# A nanobody against a hemerythrin domain-containing protein

A tryptophan sits on one of the helices of this hemerythrin domain-containing protein from Phnomibacter, offering a broad aromatic face among leucines, histidines and charged side chains. The binder modelled against this site was a 120-residue nanobody.

Target sequence: MESKAVVPQPLKRHAALQSYSRDHHFGLLLVWKLRKGCRKGIAAKRMQDYLQCSLQAELLPHFRDEEQFLLTHLPAGDDYANRTWQEHAALEQLAASWTNAAATHEDLLRFADLLEAHIRFEERGLFSYLQLQLDAATLQQLEAIDRTAREDVDSQWPDLFWLDNQKK

Starting nanobody: QVKLQQSGGGLVQPGGSLRLSCAASESLSSRYIVGWYRQAPGNQRELVATIDSFGTIKYADSVKGRFTISRDNAKNTVYLQMNNLEPGDTAVYYCNLILFESDFEADEYWGQGTQVTVSS

This is the structural model for those sequences.
Amino acid sequence: MESKAVVPQPLKRHAALQSYSRDHHFGLLLVWKLRKGCRKGIAAKRMQDYLQCSLQAELLPHFRDEEQFLLTHLPAGDDYANRTWQEHAALEQLAASWTNAAATHEDLLRFADLLEAHIRFEERGLFSYLQLQLDAATLQQLEAIDRTAREDVDSQWPDLFWLDNQKK
Amino acid sequence: QVKLQQSGGGLVQPGGSLRLSCAASESLSSRYIVGWYRQAPGNQRELVATIDSFGTIKYADSVKGRFTISRDNAKNTVYLQMNNLEPGDTAVYYCNLILFESDFEADEYWGQGTQVTVSS
Repeated sequence: MESKAVVPQPLKRHAALQSYSRDHHFGLLLVWKLRKGCRKGIAAKRMQDYLQCSLQAELLPHFRDEEQFLLTHLPAGDDYANRTWQEHAALEQLAASWTNAAATHEDLLRFADLLEAHIRFEERGLFSYLQLQLDAATLQQLEAIDRTAREDVDSQWPDLFWLDNQKK
Repeated sequence: QVKLQQSGGGLVQPGGSLRLSCAASESLSSRYIVGWYRQAPGNQRELVATIDSFGTIKYADSVKGRFTISRDNAKNTVYLQMNNLEPGDTAVYYCNLILFESDFEADEYWGQGTQVTVSS
């Protein structure tokens, strides 16, 4: 028996949830890109355009999958489910609020902060909770769901503003 | 601080093969994304391929079926196997590492670049 309680270990994710954790890599990368772009003084509109594309192609499908496949297994009124819905809505509403005026660097950094916090909540809270709440049969069902890969934004996006040698 | 040391590259005839290597100075046990990018003279740097800590691989359309990204965790090294090379593949190739230290903080590292020249 190997106890690892003394030394922190990387999060161990059940196979049923691994594809959702994999999606979180693109979310963390988006956070990093927005923060780096702001530090580099990249025009907010360029970053906003990328964010909107990433939201539609990658982040929103990820949110819909969590809502459809994961949260439906939690009871009505569940605190983790409610928080997940609320944080998804907050991120979507924040991005939607920029239709009448371009986002500022502050707006983009706020989105990045909220997204990072949301991913941390899911990885450390929601997913751990789901692994404890769901029985083996349910986890096996979730693992069998074929989540089609999302469209690859970066391979098609012309303005990789976060790369060091891309200016001016 | 992680350092990325690239090797491989050189001059090759069309249809030939090369293998690029990118060795990290530290174990990559955290979340990460490693990518190969290339830049031809007068062009912007473009994505070639990525692999993340979960093993998810992505390729640019222009290299699909010809290039293969892989990794050897024991050697902390990522490879780009380039087959059936074309003159359009001529560029300086860079490896890039985004390492998510301590949970969700990320640092970016670049290799020094390796010239690949495909000439008739």

All structures and outcomes here were computed, so experiments might tell a different story. Numbering runs sequentially along each chain, without an antibody scheme. Each mutant was built on the best design so far and compared with it, and its swaps were kept only if it came out ahead. Swaps always refer to the binder.

## The loops along the target's helices

The first mutant combined F54->Y in CDR2 with F104->Y in CDR3. F54 had rested on target R22 and H25, and F104 on target L28, E116, I119 and R120. The predicted interface was better, and both swaps were kept. The tyrosines held these contacts except I119, while binder Y32 and F100 gained contacts with target H25 and binder K58 with target F26. Neither added hydroxyl made an evident hydrogen bond, so the gain may have reflected a small adjustment in fit.

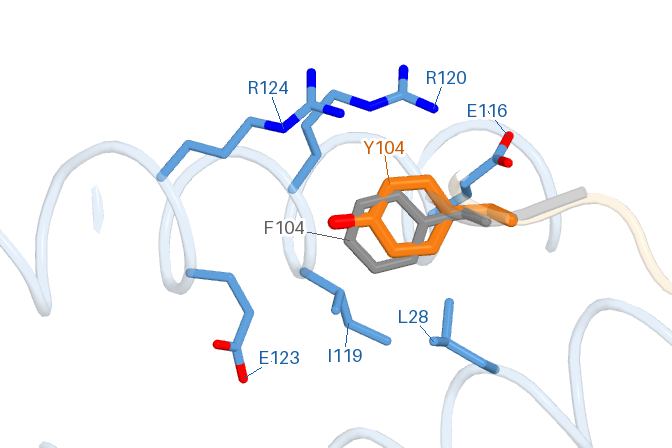
F104->Y near target L28, E116, I119 and R120, with the old side chain gray, the new one orange and target residues blue. In every panel, a dashed line is a polar contact in that particular model; the discussion ignores those that don't recur across predictions.

Next came Y54->L and E108->K. Y54 had lain against target R22 and H25, while E108 in CDR3 had touched target W32 and formed a salt bridge with K36. Predicted affinity fell sharply, and the pair was dropped. No reliable pose emerged. Placing lysine opposite lysine could have caused repulsion, though losing the ring at 54 may also have mattered.

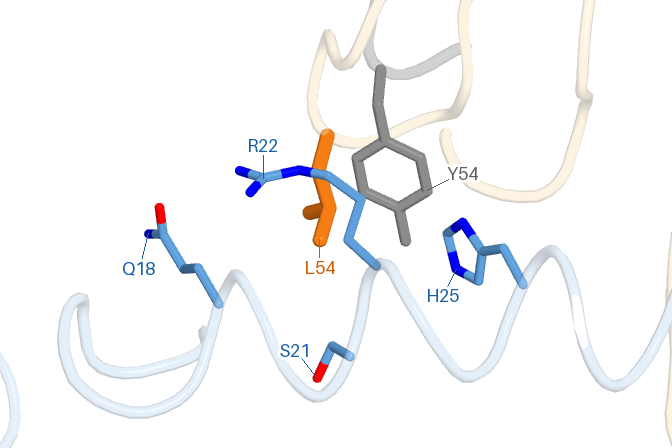
Y54->L beside target Q18, S21, R22 and H25.

R31->T and D103->W each replaced a salt-bridging residue. R31 in CDR1 had paired with target E123 and touched L28, and D103 in CDR3 had paired with target R124. The complex was predicted to form far less readily, so neither swap stayed. The model could not place the binder with confidence, perhaps because two charge pairs had gone at once.

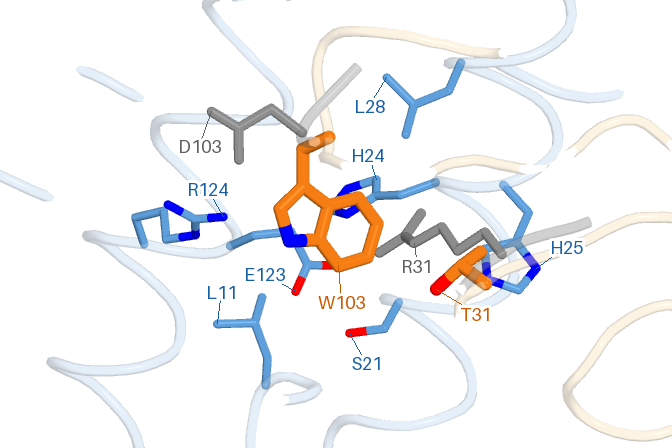
D103->W and R31->T with target H25, L28, E123 and R124.

Another mutant carried G55->D and K58->N in CDR2, plus S102->D in CDR3. G55 had no consistent partner, K58 had touched target F26 and formed a salt bridge with D152, and S102 had grazed target P8. Modelled binding strengthened, and all three were kept. D55 remained without a partner, and N58 touched only D152. Binder D102 made a backbone hydrogen bond to target R124, while D103 traded its salt bridge for a backbone hydrogen bond to target R120. The loop may have settled better against these arginines, but no swap was isolated.

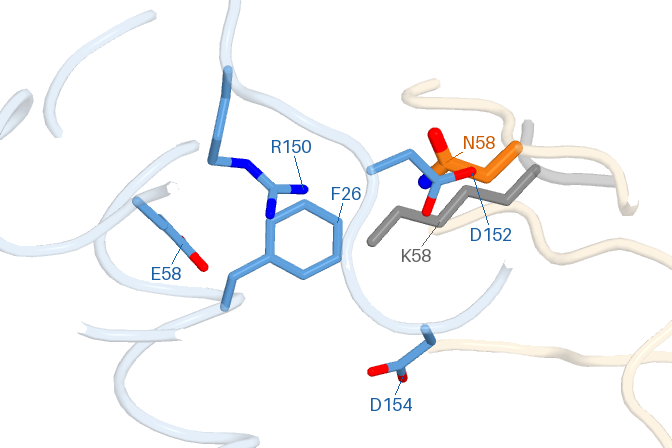
K58->N near target F26, D152 and D154.

## Around target H25, W32 and R124

I33->T in CDR1 came with A106->G in CDR3. I33 had packed against target H25 and L29, and A106 against target W32. The computed interface was far better, and this became the best design so far. T33 hydrogen-bonded to H25, the backbone of G106 bonded to W32, and binder F100 also reached W32. Threonine plausibly suited the histidine because it keeps a branched shape while supplying a polar partner, although the swaps shared the credit.

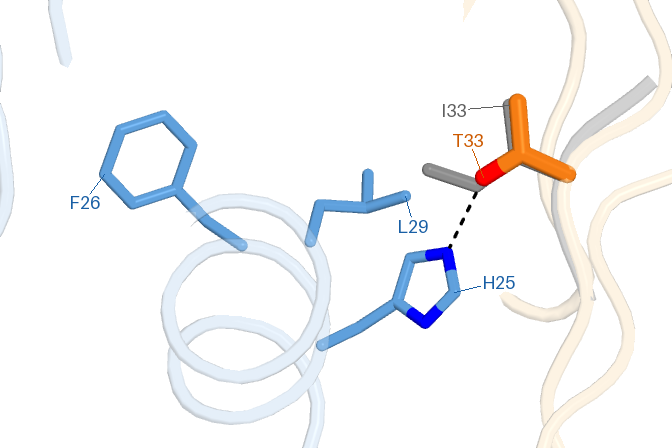
I33->T beside target H25, F26 and L29.

D102->E and G106->A then changed two residues that had made backbone hydrogen bonds, to target R124 and W32 respectively. Affinity was predicted to rise, and both were carried forward. E102 retained its bond, and A106 packed on W32 again. Glycine was thus unnecessary, which suggested that T33 had driven the preceding gain. Alanine's methyl group or glutamate's longer reach might have helped here.

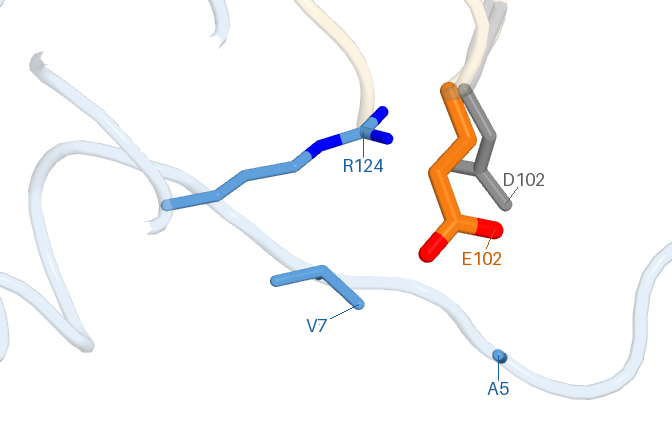
D102->E with target A5, V7 and R124.

Y32->R in CDR1 was paired with E102->M. The old residues had made backbone hydrogen bonds to target H25 and R124, respectively. The complex was expected to form much less readily, and the mutant was set aside. M102 kept its bond and touched target P8, but binder R32 had no lasting contact, and Y104 lost a regained contact with target I119. The aromatic side chain at 32 may have helped position its backbone.

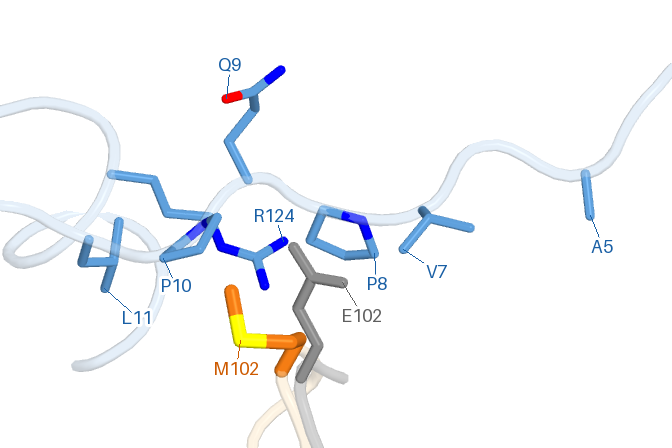
E102->M among target V7, P8, L11 and R124.

## The hydrophobic patch and its charged rim

The next mutant joined N58->H, I98->M and Y104->K. N58 had touched target D152, I98 in CDR3 had packed on target L29 and W32, and Y104 had covered target L28, E116, I119 and R120. Predicted binding weakened greatly, and none was kept. H58 still met D152, but M98 lost L29, and K104 only skimmed E116 and R120. Binder L47 also left target D154 and S155. New salt bridges from binder E102 and D103 to target R124 apparently could not compensate for the lost packing.

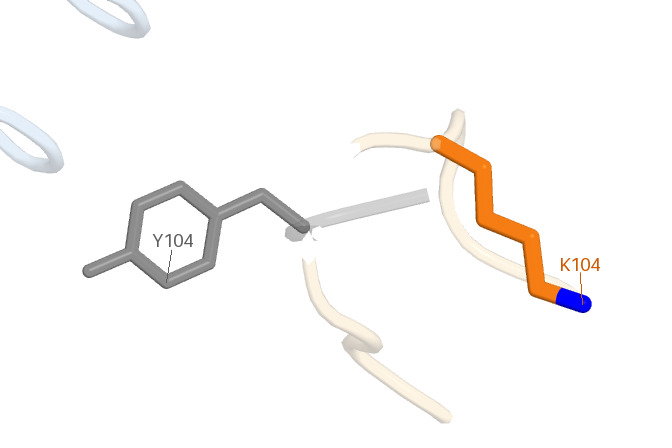
Y104->K, with the old binder laid onto the new pose and no target residue close enough to draw.

R31->L came with D103->Q. Besides touching target L28 and pairing with E123, R31 had hydrogen-bonded to the backbone of target S21. D103 had made a backbone bond to target R120. The modelled interface was worse, so both were discarded. Q103 preserved its bond, whereas L31 merely brushed target H25 and L28. The loss of arginine's polar contacts was the likelier cause, though a negative charge near the target's arginines had also gone.

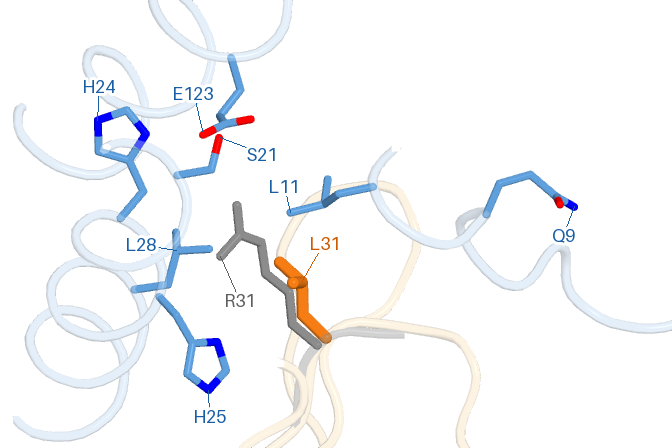
R31->L near target S21, H25, L28 and E123.

I98->F, F100->I and Y104->M all lay in CDR3. I98 had contacted target L29 and W32, F100 had spanned target H25, L28, L29 and W32, and Y104 had occupied the L28 and I119 patch. Computed affinity was far lower, and the set was rejected. F98 kept both partners, but I100 reached only the leucines. M104 lost target E116 and I119 while gaining E123, and binder W110 lost a hydrogen bond to target D164. Hydrophobicity alone seemed insufficient where broad rings had bridged several residues.

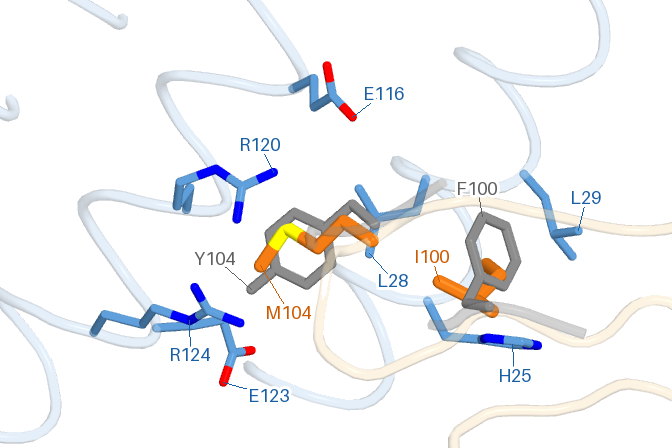
Y104->M and F100->I with target H25, L28, L29, E116 and R120.

In CDR2, D52->N, Y54->F and Y59->N were tried together. D52 had touched target H25, Y54 had lain on target S21, R22 and H25, and Y59 had grazed target S155. The complex was predicted to form about as readily, so the best design so far stood. All these contacts persisted, suggesting that neither the charge at 52 nor the hydroxyl at 54 was essential.

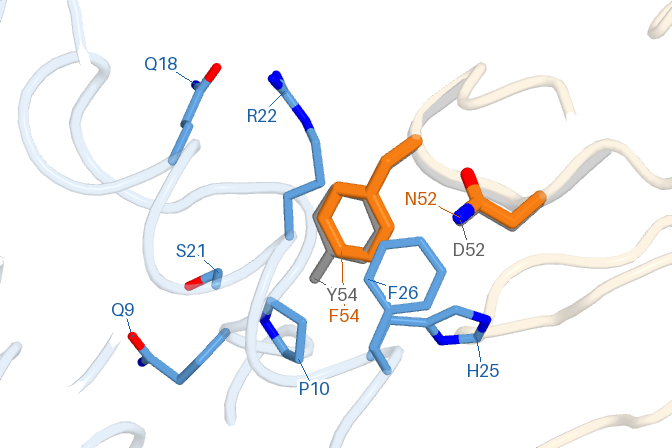
Y54->F and D52->N beside target S21, R22 and H25.

I98->V and Y104->F trimmed the residue on target L29 and W32 and the one on target L28, E116, I119 and R120. Modelled binding was essentially unchanged, and neither was adopted. Both replacements kept every partner, so the ring at 104 probably mattered more than its hydroxyl.

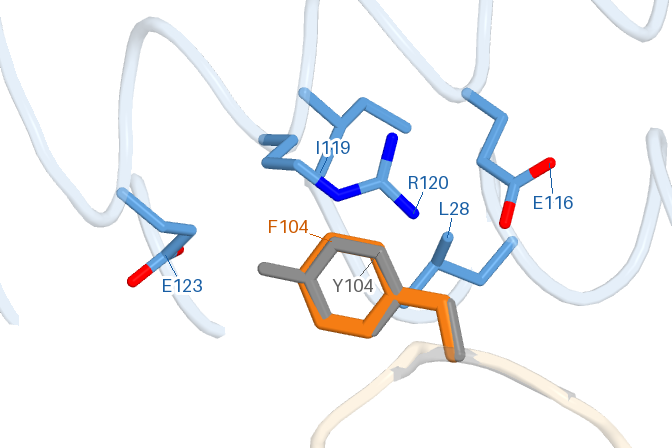
Y104->F against target L28, E116, I119 and R120.

## CDR1 and the edge at target K36

R31->F accompanied E108->D. R31 had engaged target S21, L28 and E123, while E108 had touched target W32 and paired with K36, close to the like-charged D164. The predicted interface was worse, and both were dropped. D108 preserved those relationships, but F31 only packed on target H25 and L28. Once more, the missing polar contacts of arginine offered the simplest explanation.

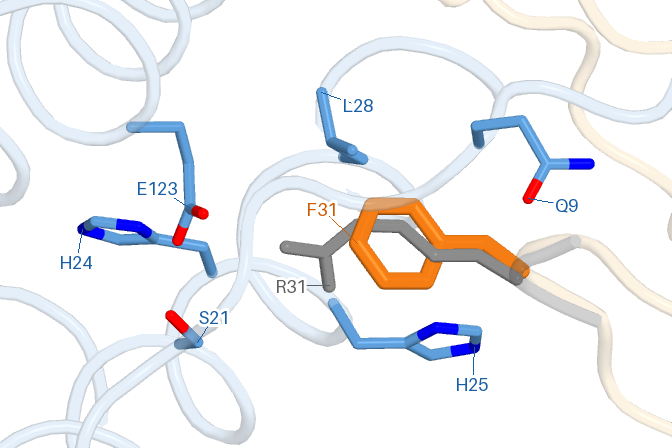
R31->F with target S21, H25, L28 and E123.

Y32->K and E102->D altered the residues that had made backbone bonds to target H25 and R124. Expected affinity dropped steeply, and the mutant was not kept. It gave no dependable pose. Because D102 had been accommodated earlier, suspicion fell on binder K32, another positive side chain replacing the ring.

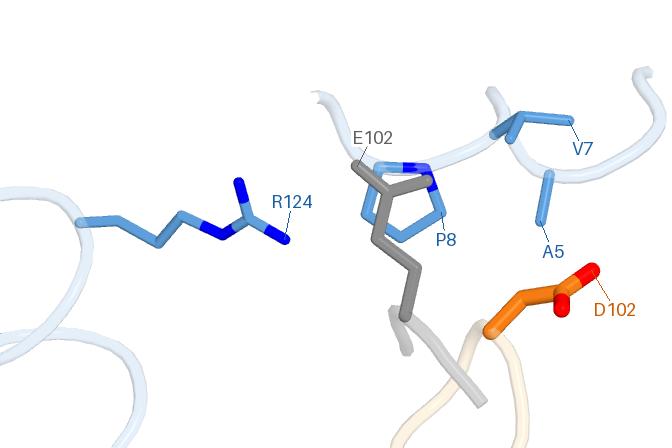
E102->D near target V7, P8 and R124.

Y32->F was combined with Y59->N. Y32 had bonded through its backbone to target H25, and Y59 had scarcely reached target S155. The complex was expected to form roughly as readily, leaving the best design so far in place. Both contacts survived, consistent with an aromatic ring being enough at binder position 32.

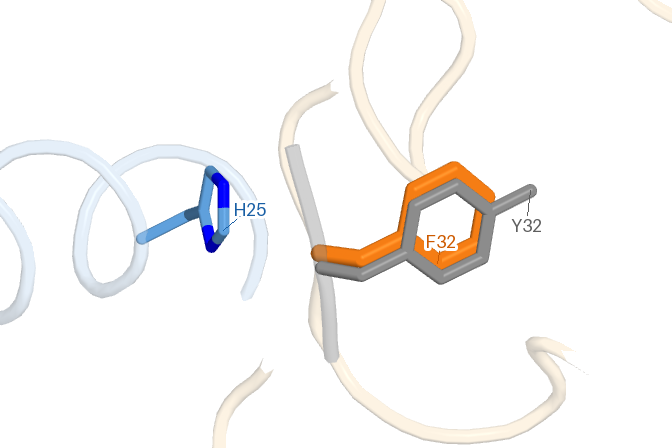
Y32->F beside target H25.

T33->V, Y59->T and E108->I came together. T33 had hydrogen-bonded to target H25, Y59 had brushed target S155, and E108 had met target W32 and K36. Predicted binding was much weaker, and the swaps were discarded. No trustworthy pose was found. Valine lacks threonine's hydroxyl and isoleucine cannot form a salt bridge, so either loss could have contributed.

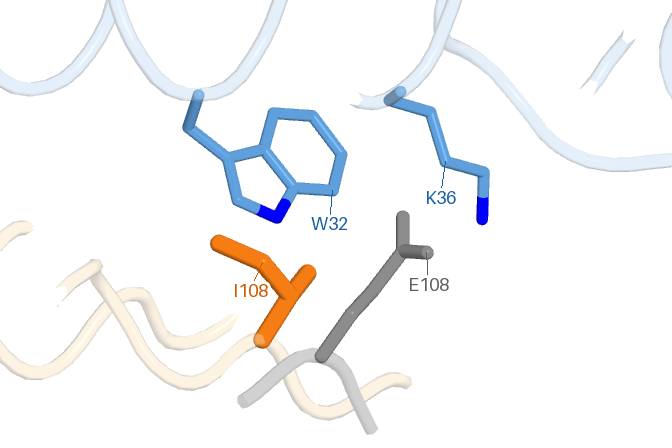
E108->I with target W32 and K36.

## What the target wants from a binder

The best design overall carried I33->T, F54->Y, G55->D, K58->N, S102->E and F104->Y, with A106 restored. Its modelled interface was confident, and its predicted binding was far better than the starting nanobody's.

Final nanobody: QVKLQQSGGGLVQPGGSLRLSCAASESLSSRYTVGWYRQAPGNQRELVATIDSYDTINYADSVKGRFTISRDNAKNTVYLQMNNLEPGDTAVYYCNLILFEEDYEADEYWGQGTQVTVSS

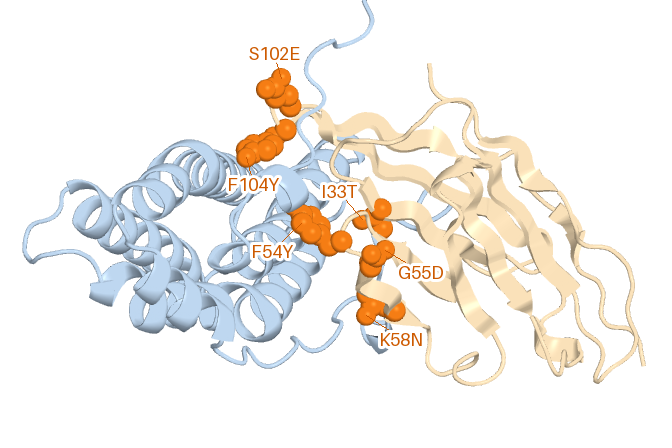
The whole final complex, with the target pale blue, the binder pale orange and side chains that differ from the start as orange spheres.

The predictions favored aromatic rings at binder positions 100 and 104, covering the target surface around L28, L29, W32 and I119, supported by isoleucine or valine at 98 and a small residue at 106. Around target H25, they favored threonine at binder position 33 and either tyrosine or phenylalanine at 32 and 54.

At the rim, the preferred binder had R31 facing target E123, E108 facing target K36, and acidic residues at 102 and 103 near target R124 and R120. Binder positions 52 and 59 appeared more tolerant. Unchanged framework residues, including Y37, L47 and W110, supplied further contacts near the target's C-terminal end.

The predictions argued against positive charge at binder positions 32, 104 and 108, replacing R31, removing the aromatic rings, or making 33 and 108 hydrophobic. Since every mutant combined swaps, these preferences remained inferences from patterns across the mutants.